# Two Helices on an Aromatic Groove: Redesigning a Minibinder One Residue at a Time

## The target, its site and the starting design

The target is a reverse transcriptase zinc-binding domain-containing protein from the plant *Rhododendron griersonianum*; the stretch used here may be one domain of it. Binding effects and structures in this document are inferred by computation, not observed.

Target sequence: MRIGIIHQQHQALCKFCGETLESIDHSFLFCQPVWNVWCEILDWWGIQWVTPSSVSGLINWWLSYRQKQKVKVIWDCIPFAVLWSLWRMRNEHTFQNKVLNWNEVVELIKLRIAFWVKSKWFESDYSITDFIYRLRSIILAS

The binder is a minibinder of 84 residues.

Starting binder sequence: DFELFFDEAFKLFAWFVRYIIENFENDDDDEDDDDVFIFATIVYNFFRDNEDFFRKYNGNGSVVDRYQREFDKAFRRFQRAYKQ

Predicted structure:
């Protein structure tokens, strides 16, 4: 007897779209609203990505990206912040009936990252709002 | 079943935490206490936010215990690096 696979198909479906089997690659990357989250974060940093074929491929590309040394640590943490936020949102939706809010999750990820960047590696004169809306310009000038 | 997706997600997060810690250990001569603090904060927040979900929804005590020990170990290394 083989155990370890979700046996009821509706329980195995992606909790975001309800249409495709839940998996790391679908639920954390290829599900359409999830894909949009990644695109919004990359656009925020002003970076165009190579099309990944899997979450592993995305992470390998991301961690190999040549980022400025002052922000490299934060850059390397961004995929973790995105994946963790999606994981948390999936669980809150599934087990606590919280309504999915894709704009809210993107804003939360940006706020966390902007706070880290402002607090540690850029001039104190920039506000959190400056980092959120002008991040690419600030990083390029640094 | 339900455990398969949780197990795969748990392994992904554990791998990522380990990767971040290993990068800290390899190169911090001029990269300083701020980088260590940021890593420690991320690892700590991940552990605290996920503890209840890992215990409640994984159900497999041995797998959860193993990953929890790895997270505790990583967190204590960050705390010791920041003492002073």
């Amino acid at each position: 007897m083989r155990i370890g696979i979700i046996h009821q198909q509706h329980q195995a479906l992606c909790k975001f779209c309800g249409e495709t089997l839940e998996s790391i690659d679908h639920s954390f990357l290829f599900c359409q609203p999830v894909w949009n989250v990644w695109c919004e974060i990359l656009d925020w940093w002003g970076i165009q990505w190579v099309t990944p074929s899997s979450v592993s491929g995305l992470i390998n590309w991301w961690l190999s990206y040549r980022q400025k040394q002052k922000v490299k640590v934060i850059w390397d943490c961004i995929p973790f912040a995105v994946l963790w936020s999606l994981w948390r949102m999936r669980n809150e939706h599934t087990f606590q009936n919280k309504v999915l809010n894709w704009n809210e999750v993107v804003e939360l990820i940006k706020l966390r990252i902007a706070f880290w960047v402002k607090s540690k590696w850029f001039e104190s004169d920039y506000s959190i709002t400056d980092f959120i809306y002008r991040l690419r310009s600030i990083i390029l000038a640094s | 079943d339900f455990e398969l997706f949780f197990d795969e997600a748990f392994k992904l997060f554990a791998w990522f935490v380990r990767y971040i810690i290993e990068n800290f250990e390899n190169d911090d001569d001029d990269e300083d206490d701020d980088d260590v603090f940021i890593f420690a904060t991320i690892v700590y927040n991940f552990f605290r936010d996920n503890e209840d979900f890992f215990r409640k929804y994984n159900g497999n005590g041995s797998v959860v215990d193993r990953y929890q020990r790895e997270f505790d170990k990583a967190f204590r290394r960050f705390q010791r690096a920041y003492k002073q």

The site on the target is mostly helical. Its middle is rich in aromatic side chains, including F28, F80, W84 and W87, with aliphatic residues such as I24, I59 and L63 alongside. Charged residues, among them R88, R90, D76 and K120, lie around them. The binder meets this surface with two helices. Helix 1 brings F5, F6, F13, W15 and F16; helix 2 brings I38, F39, I42, F46, F53 and Y57. A loop rich in acidic residues joins the two.

## Position 45 on helix 2 and position 8 on helix 1

The first mutant carries N45D. In the starting design, N45 is a neutral polar residue on helix 2 that only grazes the target's W84. With N45D in place, the binder plausibly binds the target better, so this prediction makes it the incumbent. D45 now sits near the target's R112 and W116, though loosely, and the binder's D49 forms a salt bridge with R112. A likely reason is charge: an acidic residue suits a neighborhood that contains an arginine.

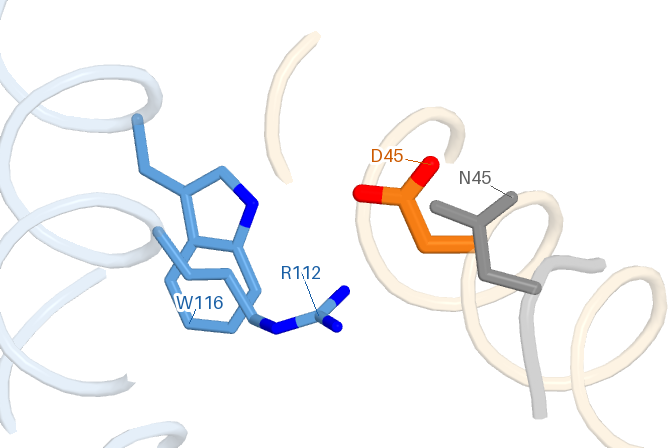
Close-up of N45D with target residues R112 and W116; the old side chain is gray, the new one orange and the target's residues blue. Dashes in these pictures mark polar contacts in a single prediction; the text counts only contacts that most of the models share.

Next comes E8P. E8 lies on helix 1, where it rests against the target's I24. The predicted grip of the E8P variant on the target loosens by a large margin, and the incumbent stays. The model gives no trustworthy placement for this mutant, so its new contacts cannot be read. Proline is a poor fit inside a helix, which probably contributes.

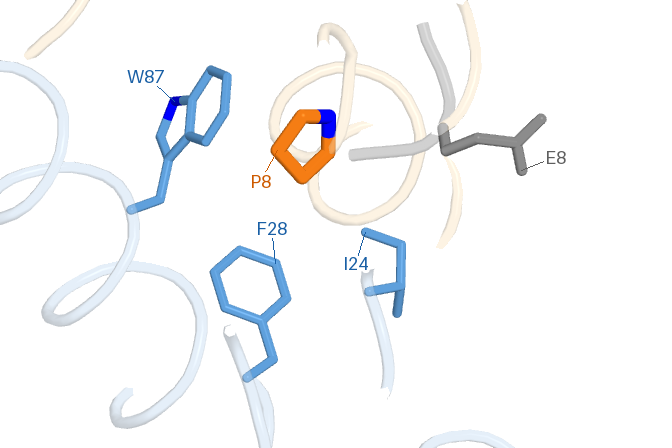
Close-up of E8P, with the variant laid onto the earlier design's pose, and target residues I24, F28 and W87.

The same position then takes E8M, which trades the acidic side chain beside I24 for a flexible, greasy one that is much friendlier to a helix than proline. If E8M goes ahead, the incumbent is predicted to be much the better binder of the target, so E8 remains. Again no reliable pose emerges, and the contacts offer no explanation. Both substitutions remove the negative charge, which may matter here.

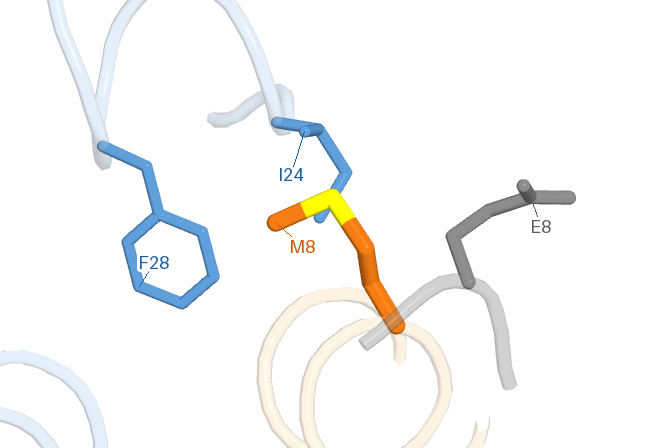
Close-up of E8M, with the variant laid onto the earlier design's pose, and target residues I24 and F28.

## The joining loop and the length of helix 2

The next mutant carries E31Y. E31 sits in the loop between the helices and has no lasting contact with the target. Carrying E31Y, the binder is now predicted to bind the target more readily, and it becomes the incumbent. Y31 lies against the target's D76 and hydrogen-bonds to it, while W15, I20 and I38 each give up a contact elsewhere. The probable gain is that a neutral side chain able to hydrogen-bond replaces an acidic one near an acidic target residue.

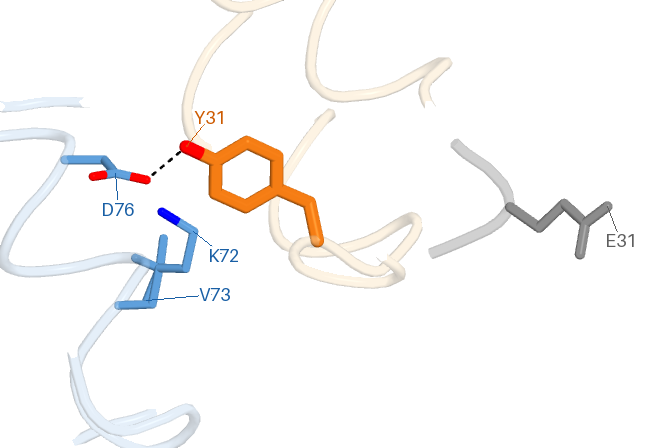
Close-up of E31Y, with the old binder laid onto the new pose, and target residues K72, V73 and D76.

In F46Y, the substitution adds a hydroxyl to an aromatic ring on helix 2. F46 sits among the target's F80, W84 and W87. With F46Y in place, the binder plausibly binds the target far worse, and the incumbent stands. Y46 keeps F80 and W84 but loses W87; nearby, D49 loses its hydrogen bond to W84, while N50 moves against that same tryptophan. The added polarity probably sits poorly in such a greasy, aromatic spot.

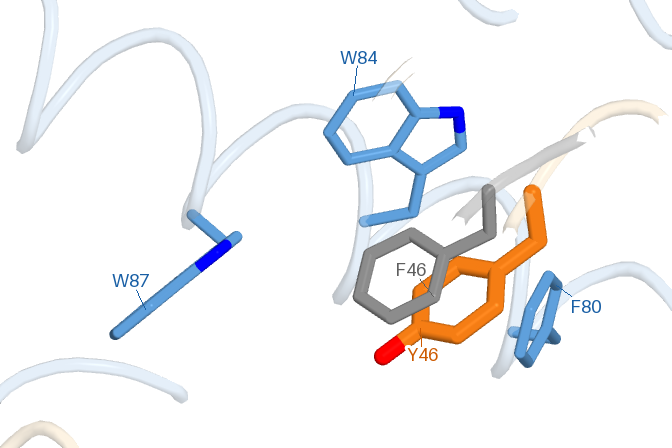
Close-up of F46Y with target residues F80, W84 and W87.

I38Y comes next. I38, near the start of helix 2, lies along the target's K120. The predicted grip of the I38Y variant on the target loosens, and isoleucine is kept. Y38 holds no lasting contact with the target, although the binder's A9 picks up F28. The larger, more polar tyrosine seems not to fit where isoleucine does.

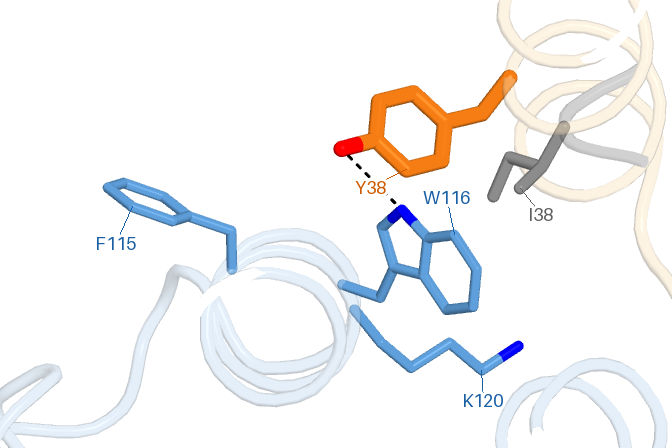
Close-up of I38Y with target residues F115, W116 and K120.

F54L swaps an aromatic side chain near the far end of helix 2 for a smaller aliphatic one. F54 has only slight contact with the target's N91 and F95. If F54L goes ahead, the incumbent is predicted to be matched as a binder of the target, and F54 is retained. L54 has no lasting contact, while I38 gains V117. Since F54 touches so little in this design, there is probably little to lose.

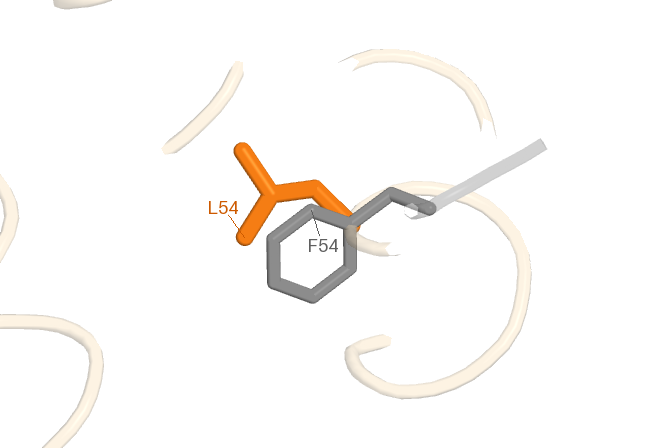
Close-up of F54L, with the old binder laid onto the new pose; no target residue is close enough to be drawn.

Three residues further along, Y57D replaces an aromatic side chain with a short, charged one. Y57 rests on the target's F95. Carrying Y57D, the binder is now predicted to bind the target much less readily, so tyrosine stays in the incumbent. D57 leaves F95 uncovered, and the binder's F6 also loses R90. A small acidic group is a poor substitute for an aromatic ring against phenylalanine, which likely explains at least part of the drop.

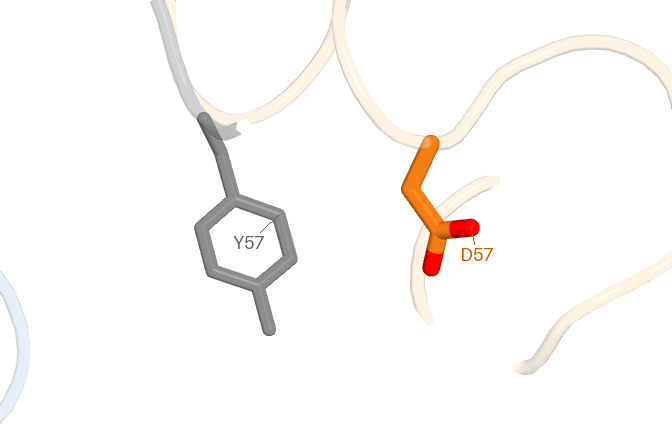
Close-up of Y57D, with the old binder laid onto the new pose; no target residue is close enough to be drawn.

## Helix 1 at I24, then the start of helix 2

E8M now returns, this time in an incumbent that also contains Y31. E8 still sits against the target's I24. With E8M in place, the binder plausibly binds the target far worse, and E8 is kept once more. There is still no dependable pose to read, so the cause stays open. What the repeat adds is consistency: the prediction is the same with either residue in the loop.

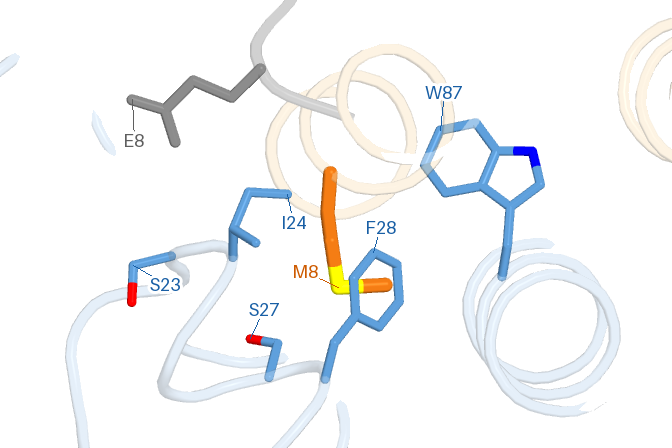
Close-up of E8M, with the variant laid onto the earlier design's pose, and target residues S23, I24, S27, F28 and W87.

Position 38 is also revisited, with I38E. The isoleucine still lies along K120, and a glutamate would place a negative charge near that lysine. The predicted grip of the I38E variant on the target loosens greatly, and the incumbent is unchanged. No reliable pose is available, so any salt bridge remains hypothetical. Like tyrosine, glutamate gives up a purely greasy side chain, and that loss may outweigh the attraction of opposite charges.

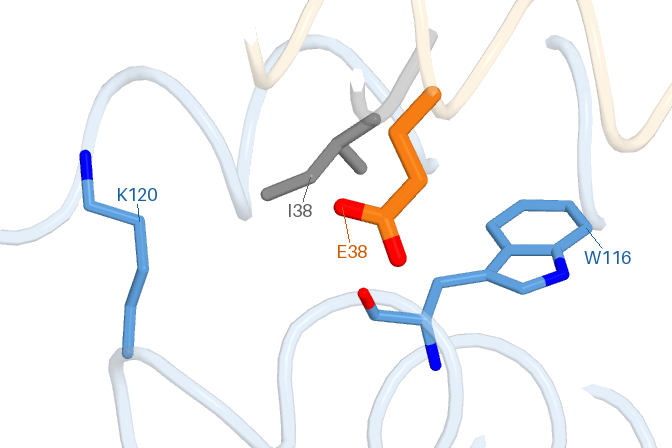
Close-up of I38E, with the variant laid onto the earlier design's pose, and target residues W116 and K120.

One position along, F39W exchanges one aromatic side chain for a larger one. F39 covers the target's V73, D76 and C77. If F39W goes ahead, the incumbent is predicted to be outperformed by a wide margin as a binder of the target, so this mutant takes its place. W39 gives up V73, keeps D76 and C77, and reaches F80; I38 gains V117 and F54 gains N91. The larger aromatic surface probably suits this patch, especially beside F80.

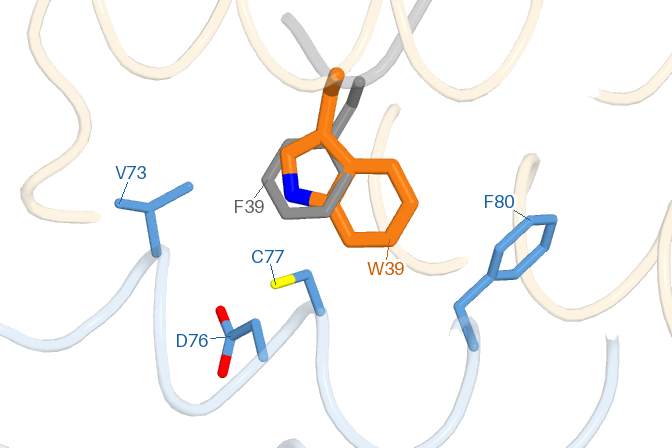
Close-up of F39W with target residues V73, D76, C77 and F80.

## Helix 1 along I24, F28 and I59

A9L enlarges a small residue on helix 1. A9 sits against the target's W87. Carrying A9L, the binder is now predicted to bind the target less readily, and alanine stays. L9 actually touches more, adding I24 and F28 to W87, and L12, D45 and F53 each gain a contact. Yet E3 loses its salt bridge with R90, and F5 loses S27. The extra bulk may disturb its surroundings, so a longer list of local contacts does not guarantee a better prediction.

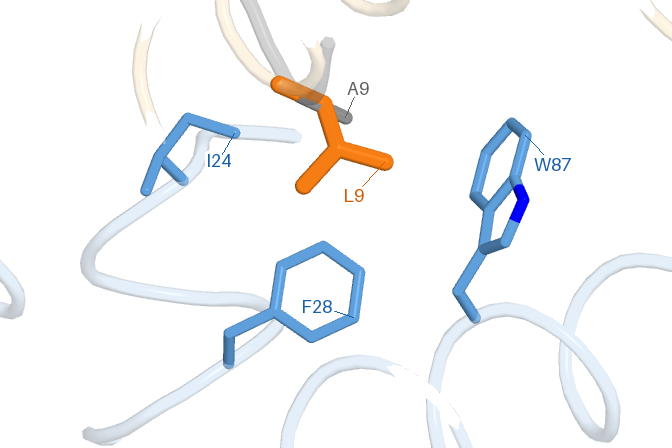
Close-up of A9L with target residues I24, F28 and W87.

F5I shrinks a side chain near the start of helix 1. F5 is one of the broadest contacts in the design, covering the target's E22, S23, I24, S27, F28, W87 and R90. With F5I in place, the binder plausibly binds the target worse, and phenylalanine is retained. I5 keeps E22, S23, I24 and W87 but loses S27, F28 and R90. Contacts from F10, L12 and F53 also disappear, while D45 gains W84. The smaller, non-aromatic side chain probably covers too little of this surface.

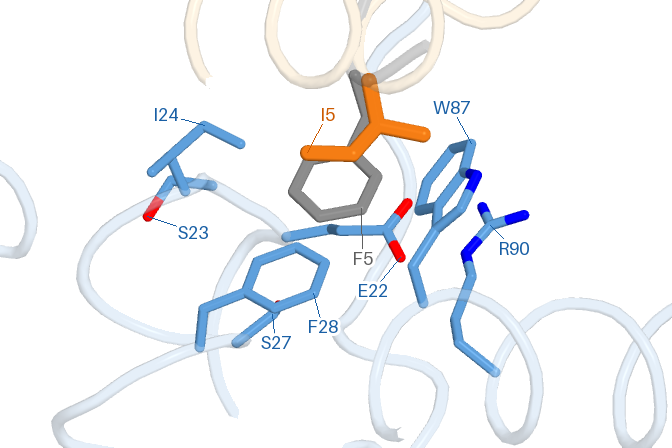
Close-up of F5I with target residues E22, S23, I24, S27, F28, W87 and R90.

W15Y replaces one aromatic residue with a smaller one that carries a hydroxyl. W15 covers the target's S56, I59 and N60. The predicted grip of the W15Y variant on the target neither tightens nor loosens, and the incumbent keeps tryptophan. Y15 stays on I59 and hydrogen-bonds to N60, but loses S56. Elsewhere, contacts come and go. The new hydrogen bond may roughly repay the lost surface.

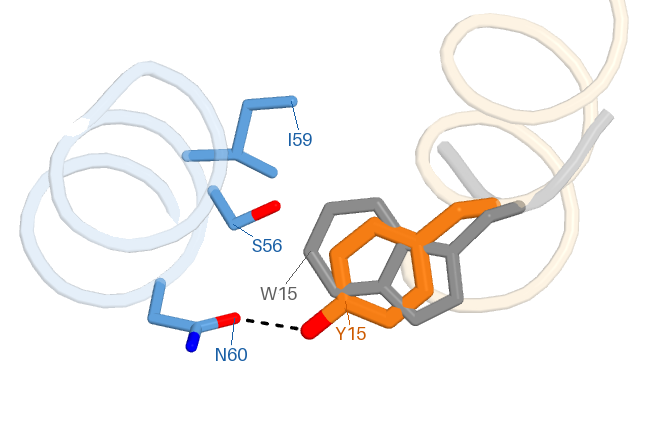
Close-up of W15Y with target residues S56, I59 and N60.

## Helix 2 from W87 to K120

N50I turns a polar residue into a greasy one. N50 hydrogen-bonds to the target's W87. If N50I goes ahead, the incumbent is predicted to be the better binder of the target, so asparagine stays. I50 still lies against W87 but can no longer hydrogen-bond through its side chain. F5 and F10 also let go of W87, although F46 gains it. The missing hydrogen bond is a plausible cost.

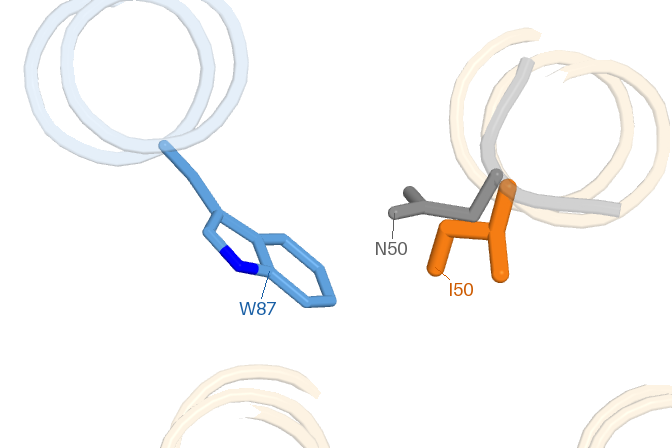
Close-up of N50I with target residue W87.

I42M exchanges a compact, branched side chain for a longer, more flexible one. I42 sits between the target's F80 and W116. Carrying I42M, the binder is now predicted to bind the target much less readily, and isoleucine remains. M42 keeps both partners and adds C77, so its own contacts do not explain the drop. On helix 1, W15 loses S56 and N60, and F16 loses L63, but whether those changes are the cause is unclear.

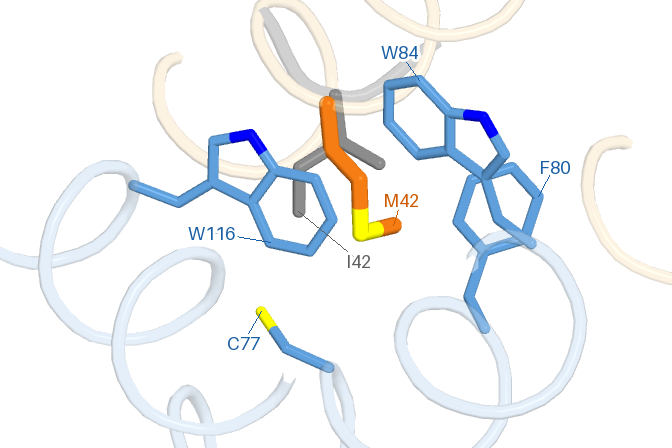
Close-up of I42M with target residues C77, F80, W84 and W116.

D35Q removes a negative charge at the start of helix 2. D35 touches the target's V73 and forms a salt bridge with K120. With D35Q in place, the binder plausibly binds the target far worse, and aspartate is kept. Q35 still meets V73, but the salt bridge is gone; W15 and I20 also lose contacts on helix 1. Neutral glutamine cannot replace the charge pairing with lysine, which likely accounts for part of the loss.

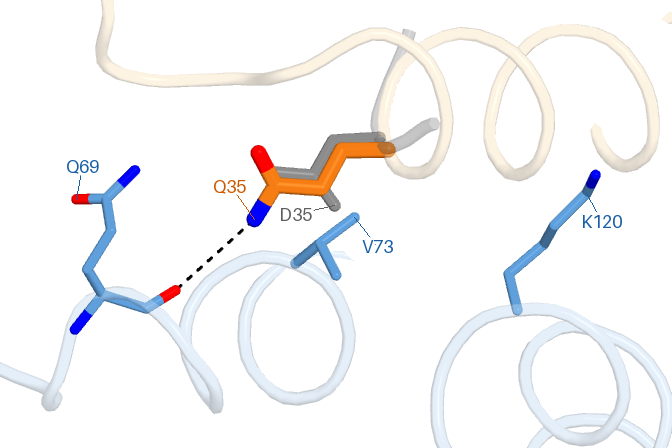
Close-up of D35Q with target residues Q69, V73 and K120.

## The final design

The best design overall is the F39W mutant, which carries N45D, E31Y and F39W together. It is predicted to bind far better than the starting design.

Final binder sequence: DFELFFDEAFKLFAWFVRYIIENFENDDDDYDDDDVFIWATIVYDFFRDNEDFFRKYNGNGSVVDRYQREFDKAFRRFQRAYKQ

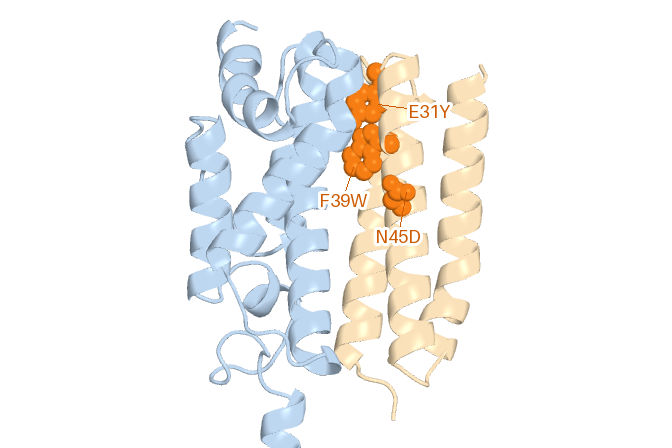
The whole final complex, with the target pale blue, the binder pale orange and the side chains that differ from the start shown as orange spheres.

## What this target wants from a binder

The predictions favor a broad, greasy face on both helices, with polar and charged residues at particular places. On helix 1, position 5 favors a large aromatic ring over isoleucine, while position 9 favors small alanine over leucine. Position 15 accepts either tryptophan or tyrosine. Position 8 favors glutamate over both proline and methionine, though the reason is unresolved.

On helix 2, position 39 favors tryptophan beside D76, C77 and F80. Position 46 favors phenylalanine without a hydroxyl, and positions 38 and 42 favor isoleucine over the alternatives tried. Position 57 favors an aromatic side chain near F95 over aspartate, whereas position 54 tolerates leucine, at least before W39 is present.

Polar chemistry pays where it has a partner: D35 with K120, N50 with W87, and Y31 with D76. Aspartate at position 45 is also favored, but its own contact is loose, so the charge explanation remains tentative. The predictions advise against adding polarity to the aromatic center, removing the charge that pairs with K120, or judging a substitution only by how many neighbors it touches.